Mutating an antibody Fv against an Oscillospiraceae HPr domain-containing protein

Target, an HPr domain-containing protein from Oscillospiraceae: MTVVRKFRSAEELRCLRRMACSVPEEVMLRETEGDVLADAKSLIGLFALDYSRPVCIVTDSQELLSQLDYLDEEARCASF

Starting Fv, numbered sequentially along each chain: VH: EVQLLESGGGLVQPGGSLRLSCAASGFTFSKTAMNWVRQAPGKGLEWVSSISPSGSSTYYADSVKGRFTISRDNSKNTLYLQMNSLRAEDTAVYYCAGIDYEYGKLVWGQGTTVTVSS VL: DIQMTQSPSSLSASVGDRVTITCRSSQRISINLNWYQQKPGKAPKLLIFVVDILESGVPSRFRGSGSETDFTLTISGLQPEDSATYYCQQKRDGVRTFGGGTKVEIK

Predicted structure:
Amino acid sequence: MTVVRKFRSAEELRCLRRMACSVPEEVMLRETEGDVLADAKSLIGLFALDYSRPVCIVTDSQELLSQLDYLDEEARCASF
Amino acid sequence: EVQLLESGGGLVQPGGSLRLSCAASGFTFSKTAMNWVRQAPGKGLEWVSSISPSGSSTYYADSVKGRFTISRDNSKNTLYLQMNSLRAEDTAVYYCAGIDYEYGKLVWGQGTTVTVSS
Amino acid sequence: DIQMTQSPSSLSASVGDRVTITCRSSQRISINLNWYQQKPGKAPKLLIFVVDILESGVPSRFRGSGSETDFTLTISGLQPEDSATYYCQQKRDGVRTFGGGTKVEIK
Repeated sequence: MTVVRKFRSAEELRCLRRMACSVPEEVMLRETEGDVLADAKSLIGLFALDYSRPVCIVTDSQELLSQLDYLDEEARCASF
Repeated sequence: EVQLLESGGGLVQPGGSLRLSCAASGFTFSKTAMNWVRQAPGKGLEWVSSISPSGSSTYYADSVKGRFTISRDNSKNTLYLQMNSLRAEDTAVYYCAGIDYEYGKLVWGQGTTVTVSS
Repeated sequence: DIQMTQSPSSLSASVGDRVTITCRSSQRISINLNWYQQKPGKAPKLLIFVVDILESGVPSRFRGSGSETDFTLTISGLQPEDSATYYCQQKRDGVRTFGGGTKVEIK
């Protein structure tokens, strides 16, 4: 299962890592064009990718995939 | 256990050429993007060039475009920098650096010195 | 190319002081903003990556913050071993740029 997502802040990456650490399945990040791969559960692994472009989230975790839908624009803009 | 060892530095005249090598060990080199970073005596760090894990993408600082070529040989775990048309401004310690994909750890070499002087 | 303006270029502070170093980019950058520490005669050492994540073994007195164009490294409770030059570094679209460096000296 692959979801493409743009990360706009370090907070979004920390959220993803917390979610990834809460599920037993592997959660990987991959650049959409290229061959760099990182473990989303690893802090230093997040260093490996270029976040100026959207990245692929690769996982079989249905729980994580459903949580990603809630982390979209709505969650970040909930100040209203 | 993770090591990067640069070599090929030396004294060269302006307009000359050198080829730097960086031997990697202790990590999966073929999955790691690699970089050259230099530091002139008494000056700050300057990024020079980067290469993707497969070698399909290369990037250069404006100061070296057209003169330097980054390459890699994944079968030999070796990174290269071909430096042509050298100038006095290229005098620096040259470091190779990479992010170990498996552990996400930044690795630096000890540096090799390039001196461009008449 | 993106320029990284780092300030101050040098500072002198006492043990125990709070020190703040700033880094400003000429364009909005993503979150690939790193901080390195370099002591004389040695290779640079990664200190902080992705704005605010400490590398393994880095003391908690170091802290990163910022977003978009303005980024900060803070040392709370400066120690003698923190005497070094500090560099910020951005990565965007495969290109990296270092700031000019900040030399931190202990009084």

All structures and binding outcomes here are computed predictions, not measurements.

Trial 1. Heavy Y101, in CDR-H3, only grazes target L37 and A38. What does heavy Y101K do?

Prediction: The modelled interaction gets weaker than with the parent sequence, the best design so far, which changes only when a mutation improves on it. No reliable pose emerges, but a charged lysine may suit these nonpolar strand residues less than an aromatic ring does.

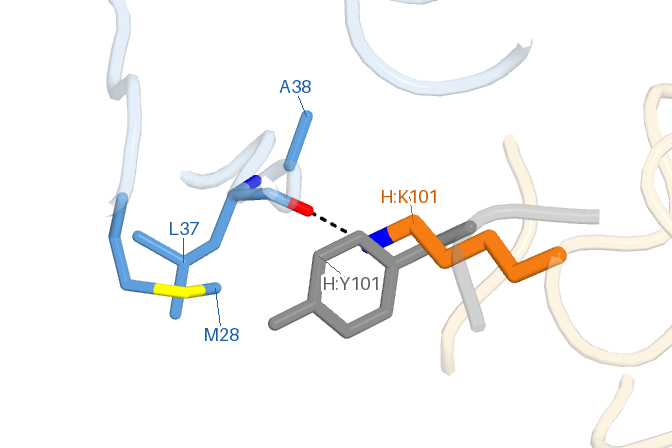
Heavy Y101K near target L37 and A38, with the old side chain gray, the new one orange and target residues blue. These views use one predicted model apiece and draw its polar contacts as dashes; the text counts only contacts that most of the models share.

Trial 2. Heavy G104, in CDR-H3, makes faint contact with target I44. How does the much bulkier heavy G104W fare?

Prediction: The modelled interaction is about unchanged, so glycine stays. The variant's pose is uncertain, leaving it unclear whether tryptophan finds a partner.

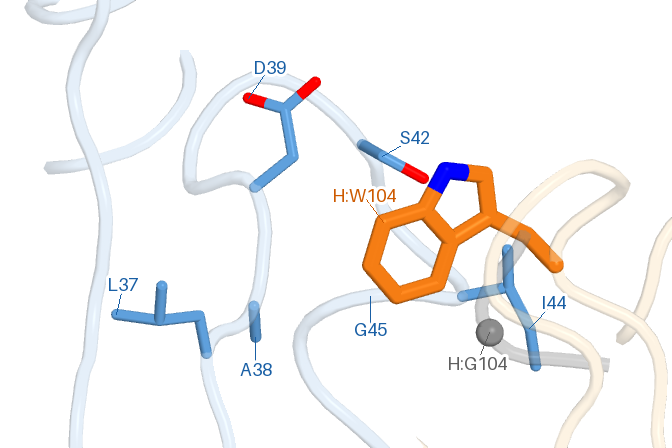
Heavy G104W with target S42, I44 and G45.

Trial 3. Back at heavy Y101, on the fringe of target L37 and A38, what follows from heavy Y101R?

Prediction: Arginine weakens the modelled interaction and gives no dependable pose. Both basic replacements fall short, suggesting that positive charge, loss of the ring, or both are costly here.

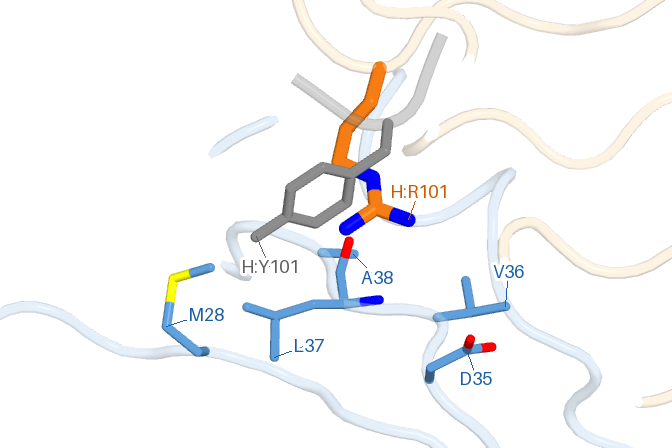
Heavy Y101R laid onto the parent's pose, near target L37 and A38.

Trial 4. Light F49, a framework residue, rests against target L43, I44 and F47. What happens when light F49Y adds a hydroxyl?

Prediction: The modelled interaction gets weaker. The new contacts cannot be assigned, but a hydroxyl facing this hydrophobic helix may give up water without gaining a hydrogen bond.

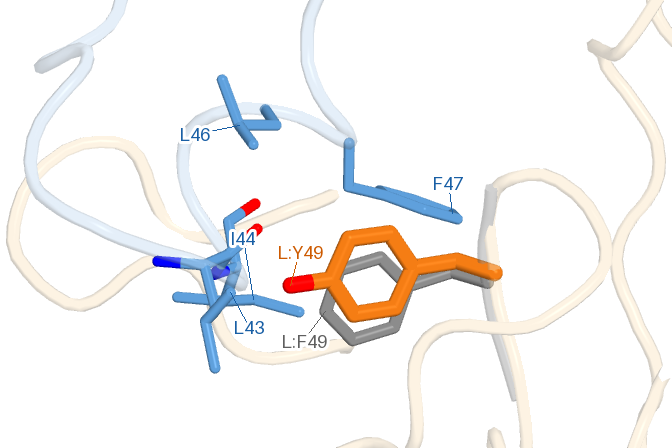
Light F49Y laid onto the parent's pose, with target L43, I44, L46 and F47.

Trial 5. Light R92, in CDR-L3, just brushes target D50 and S52. What is the effect of light R92P?

Prediction: A weaker modelled interaction, with no settled pose. Proline restricts the backbone and may distort the loop where neighbouring light D93 and G94 hydrogen bond to the target.

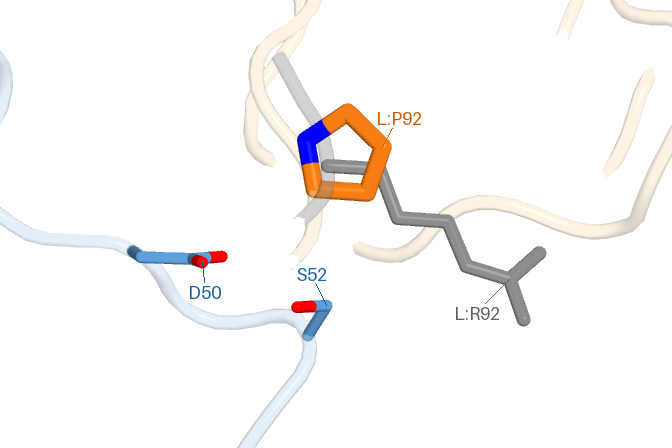
Light R92P beside target D50 and S52.

Trial 6. Light D93, in CDR-L3, makes backbone hydrogen bonds to target D50 and S52. Its side chain hydrogen bonds to target S52 and forms a salt bridge with R53, but lies near the like charge of D50. How does light D93Y compare?

Prediction: The modelled interaction weakens, and the variant cannot be placed reliably. Tyrosine may be too large to preserve this close polar network.

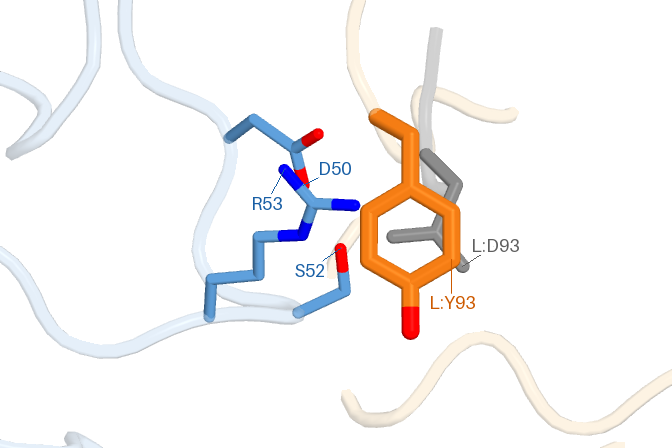
Light D93Y with target D50, S52 and R53.

Trial 7. Light I53, in CDR-L2, leans on target L43. What does light I53F change?

Prediction: The modelled interaction gets stronger, and the mutation joins the parent sequence. Phenylalanine keeps target L43 and also reaches A10, L13, R14 and L46. Its broad ring probably covers a largely nonpolar patch across two helices that isoleucine cannot span.

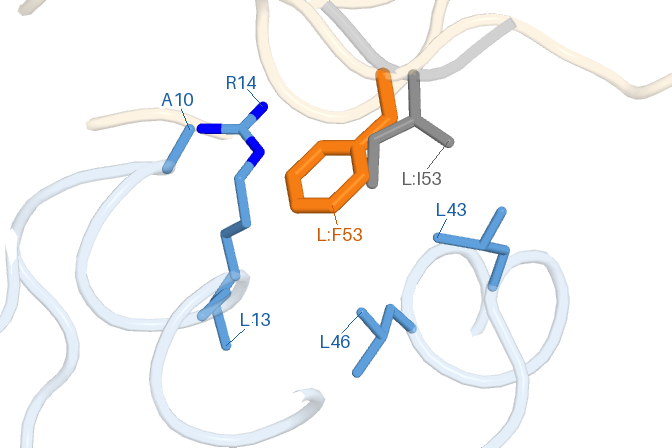
Light I53F with target A10, L13, R14, L43 and L46.

Trial 8. Light D93 still hydrogen bonds to target D50 and S52, its charge near both D50 and R53. What comes of light D93N?

Prediction: The modelled interaction becomes far stronger, and this mutation is carried forward too. Asparagine makes backbone hydrogen bonds to target D50 and S52, side-chain hydrogen bonds to S52 and R53, and rests against R53. Light N32 loses its packing against target D50 and Y51. Removing repulsion while keeping a small polar shape likely outweighs both that loss and the missing salt bridge.

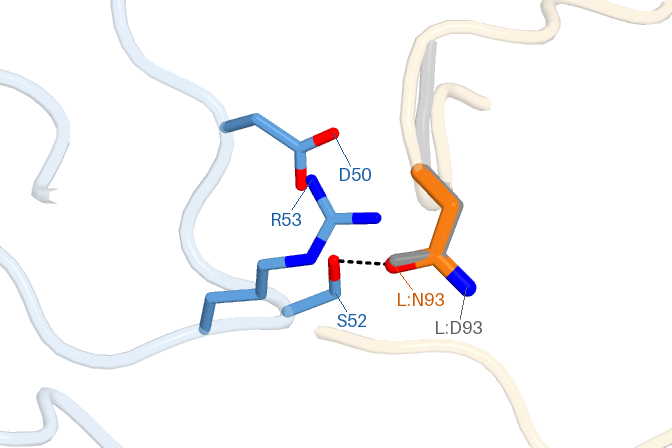
Light D93N with target D50, S52 and R53.

Trial 9. Light S30, in CDR-L1, hydrogen bonds to the backbone of target Y51 and S52 and sits against S52. How does light S30L fare?

Prediction: The modelled interaction is far weaker, with no trustworthy pose. Leucine lacks the hydroxyl for those bonds and may also crowd the target loop.

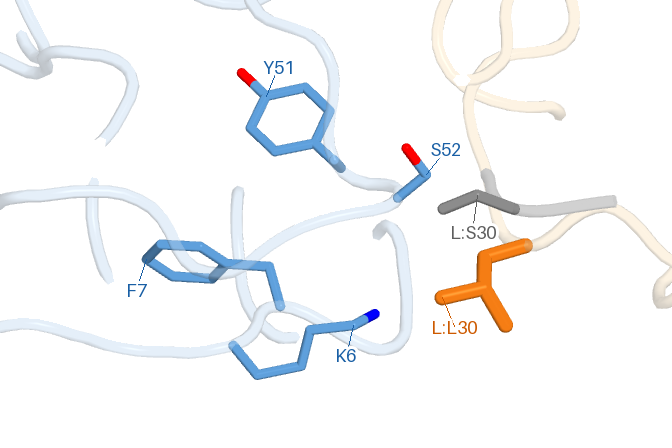
Light S30L laid onto the parent's pose, near target Y51 and S52.

Trial 10. Light N32, also in CDR-L1, hydrogen bonds to the backbone of target L49 and Y51. What about light N32I?

Prediction: Isoleucine makes the modelled interaction far weaker. The pose is unresolved, but losing the amide probably leaves target backbone groups without partners.

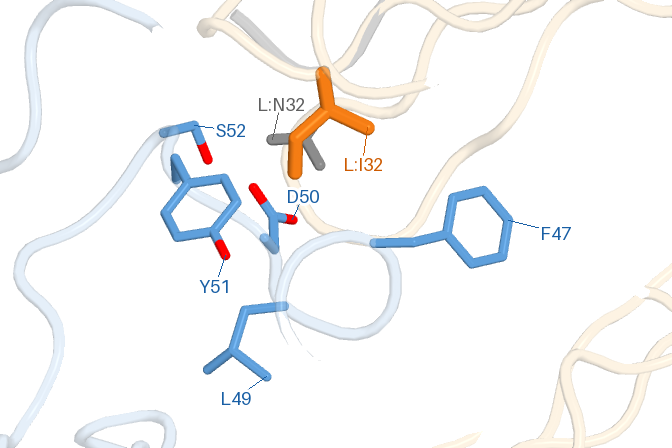
Light N32I laid onto the parent's pose, near target L49, D50 and Y51.

Trial 11. Heavy P53, in CDR-H2, lies against target D35 and V36. What does heavy P53R do?

Prediction: The modelled interaction holds about level, and proline stays. Arginine contacts target D35 and hydrogen bonds to its backbone but gives up V36, so gain and loss may cancel.

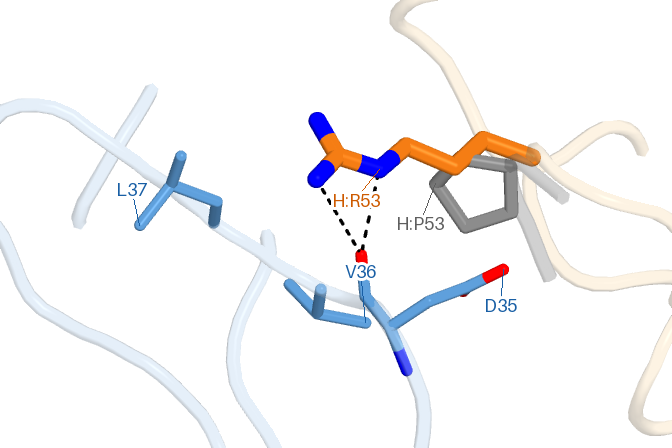
Heavy P53R with target D35, V36 and L37.

Trial 12. Light F49 now contacts target L43 and F47. What happens with light F49L?

Prediction: The modelled interaction gets far weaker, and no pose is convincing. Hydrophobicity alone seems insufficient, perhaps because leucine cannot match the ring's reach and flat face.

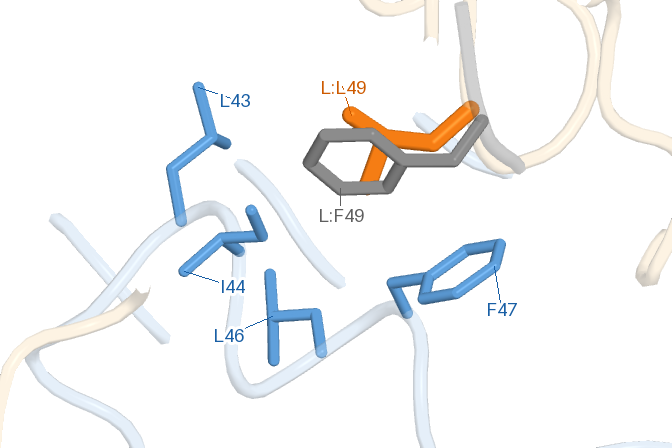
Light F49L with target L43, I44, L46 and F47.

Trial 13. Light R92 remains in marginal contact with target D50 and S52. How does light R92Y compare?

Prediction: The modelled interaction comes out weaker. Tyrosine settles against target S52, so the contacts do not explain the decline.

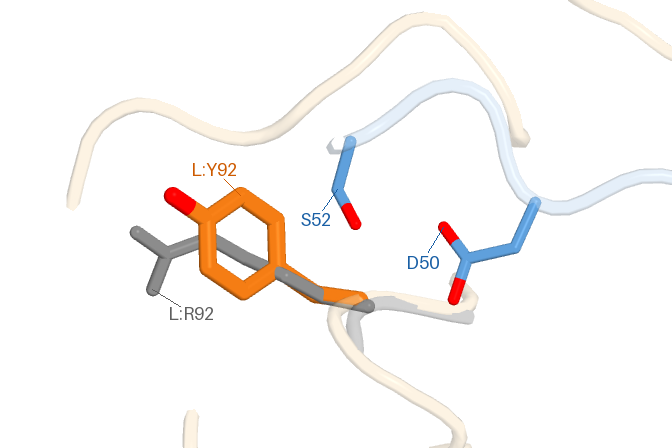
Light R92Y beside target D50 and S52.

Trial 14. Light K91, in CDR-L3, hydrogen bonds to the backbone of target A48 and lies against D50. What follows from light K91L?

Prediction: Little changes in the modelled interaction, so lysine remains. Leucine still contacts target D50 but loses the hydrogen bond. New packing between light V50 and target Y51 may compensate.

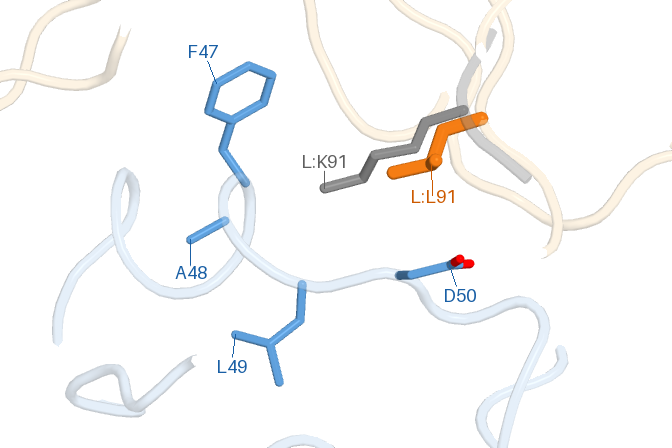
Light K91L with target A48, L49 and D50.

Trial 15. Heavy A33, in CDR-H1, has no consistent contact with the target. What does heavy A33E do?

Prediction: The modelled interaction gets stronger, and the parent sequence takes on the mutation. Glutamate only skims target V36 and A48, which hardly explains the gain. The benefit may be indirect, since heavy Y101 now packs against target A38 and light V50 against target Y51.

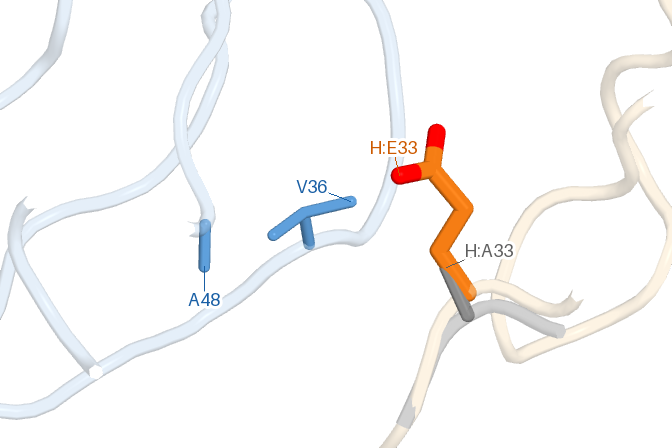
Heavy A33E near target V36 and A48.

Trial 16. With light R92 still at the edge of target D50 and S52, what is the effect of light R92Q?

Prediction: The modelled interaction stays much the same, and arginine is kept. Glutamine rests on target S52 while light S30 loses its hydrogen bond to that residue's backbone, possibly an even trade.

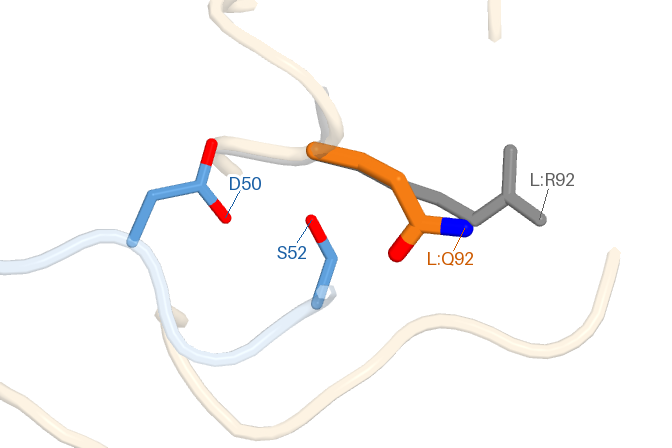
Light R92Q beside target D50 and S52.

Trial 17. Heavy S57, in CDR-H2, scarcely reaches target E33. How does heavy S57L fare?

Prediction: There is no clear shift in the modelled interaction, so serine stays. Leucine only grazes target E33 and G34, a loop stretch that probably offers it little nonpolar surface.

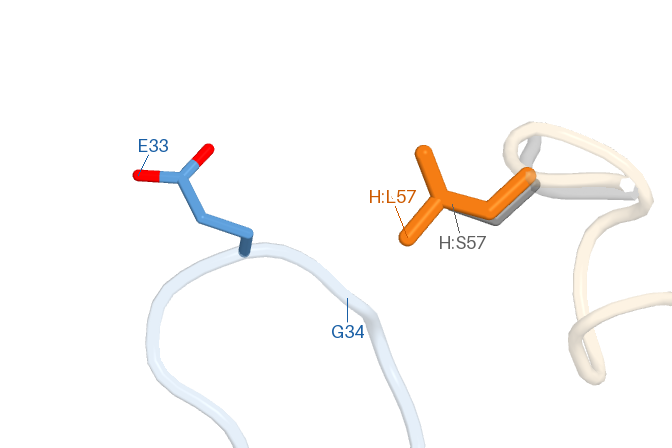
Heavy S57L near target E33 and G34.

Trial 18. Light S30 hydrogen bonds to the backbone of target Y51 and S52. What happens with light S30R?

Prediction: The modelled interaction gets weaker. Arginine contacts target K6, Y51 and S52, but loses those bonds and brings positive charge close to target K6 and R8, both likely costs. Packing is also lost between heavy Y101 and target A38, light I31 and target R8, and light V50 and target Y51.

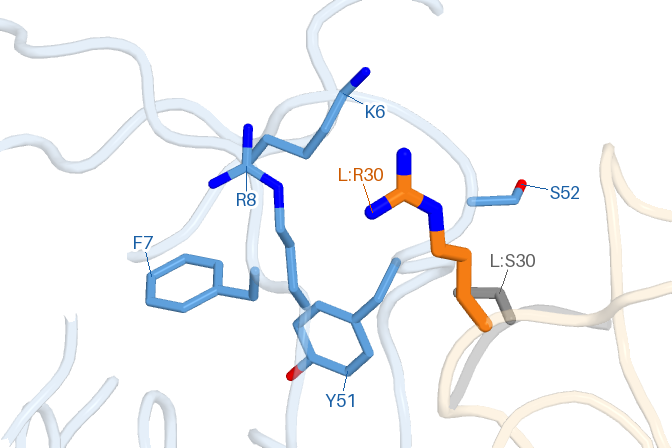
Light S30R with target K6, R8, Y51 and S52.

The best design is heavy A33E + light I53F + light D93N, with a far stronger modelled interaction than the starting Fv: VH: EVQLLESGGGLVQPGGSLRLSCAASGFTFSKTEMNWVRQAPGKGLEWVSSISPSGSSTYYADSVKGRFTISRDNSKNTLYLQMNSLRAEDTAVYYCAGIDYEYGKLVWGQGTTVTVSS VL: DIQMTQSPSSLSASVGDRVTITCRSSQRISINLNWYQQKPGKAPKLLIFVVDFLESGVPSRFRGSGSETDFTLTISGLQPEDSATYYCQQKRNGVRTFGGGTKVEIK

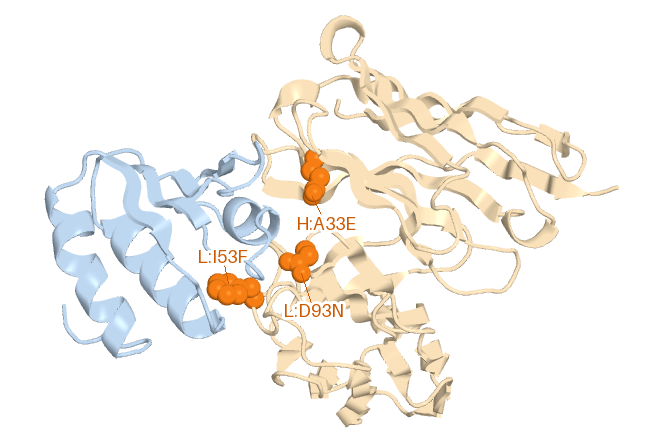
The final complex, with the target pale blue, the binder pale orange and the mutated side chains as orange spheres.

The predictions favor an interface carried largely by the light chain. Against the target helices, they favor phenylalanine at light 49 and 53, together covering target A10, L13, R14, L43, L46 and F47. Along the target loop from L49 to R53, they favor small, neutral hydrogen bonding side chains: light S30, N32 and N93. On the heavy chain, they prefer tyrosine to a basic residue at 101, and glutamate to alanine at 33. Heavy I99 against target I44, F47 and A48, and the salt bridge from light D52 to target R14, also feature in the model but are untested by mutation.

The predictions argue against bulky or nonpolar replacements for light S30, N32 and N93, leucine or tyrosine at light 49, and proline or tyrosine at light 92. They also disfavor like charges at close range, whether an acid at light 93 beside target D50 or a base at light 30 beside target K6 and R8.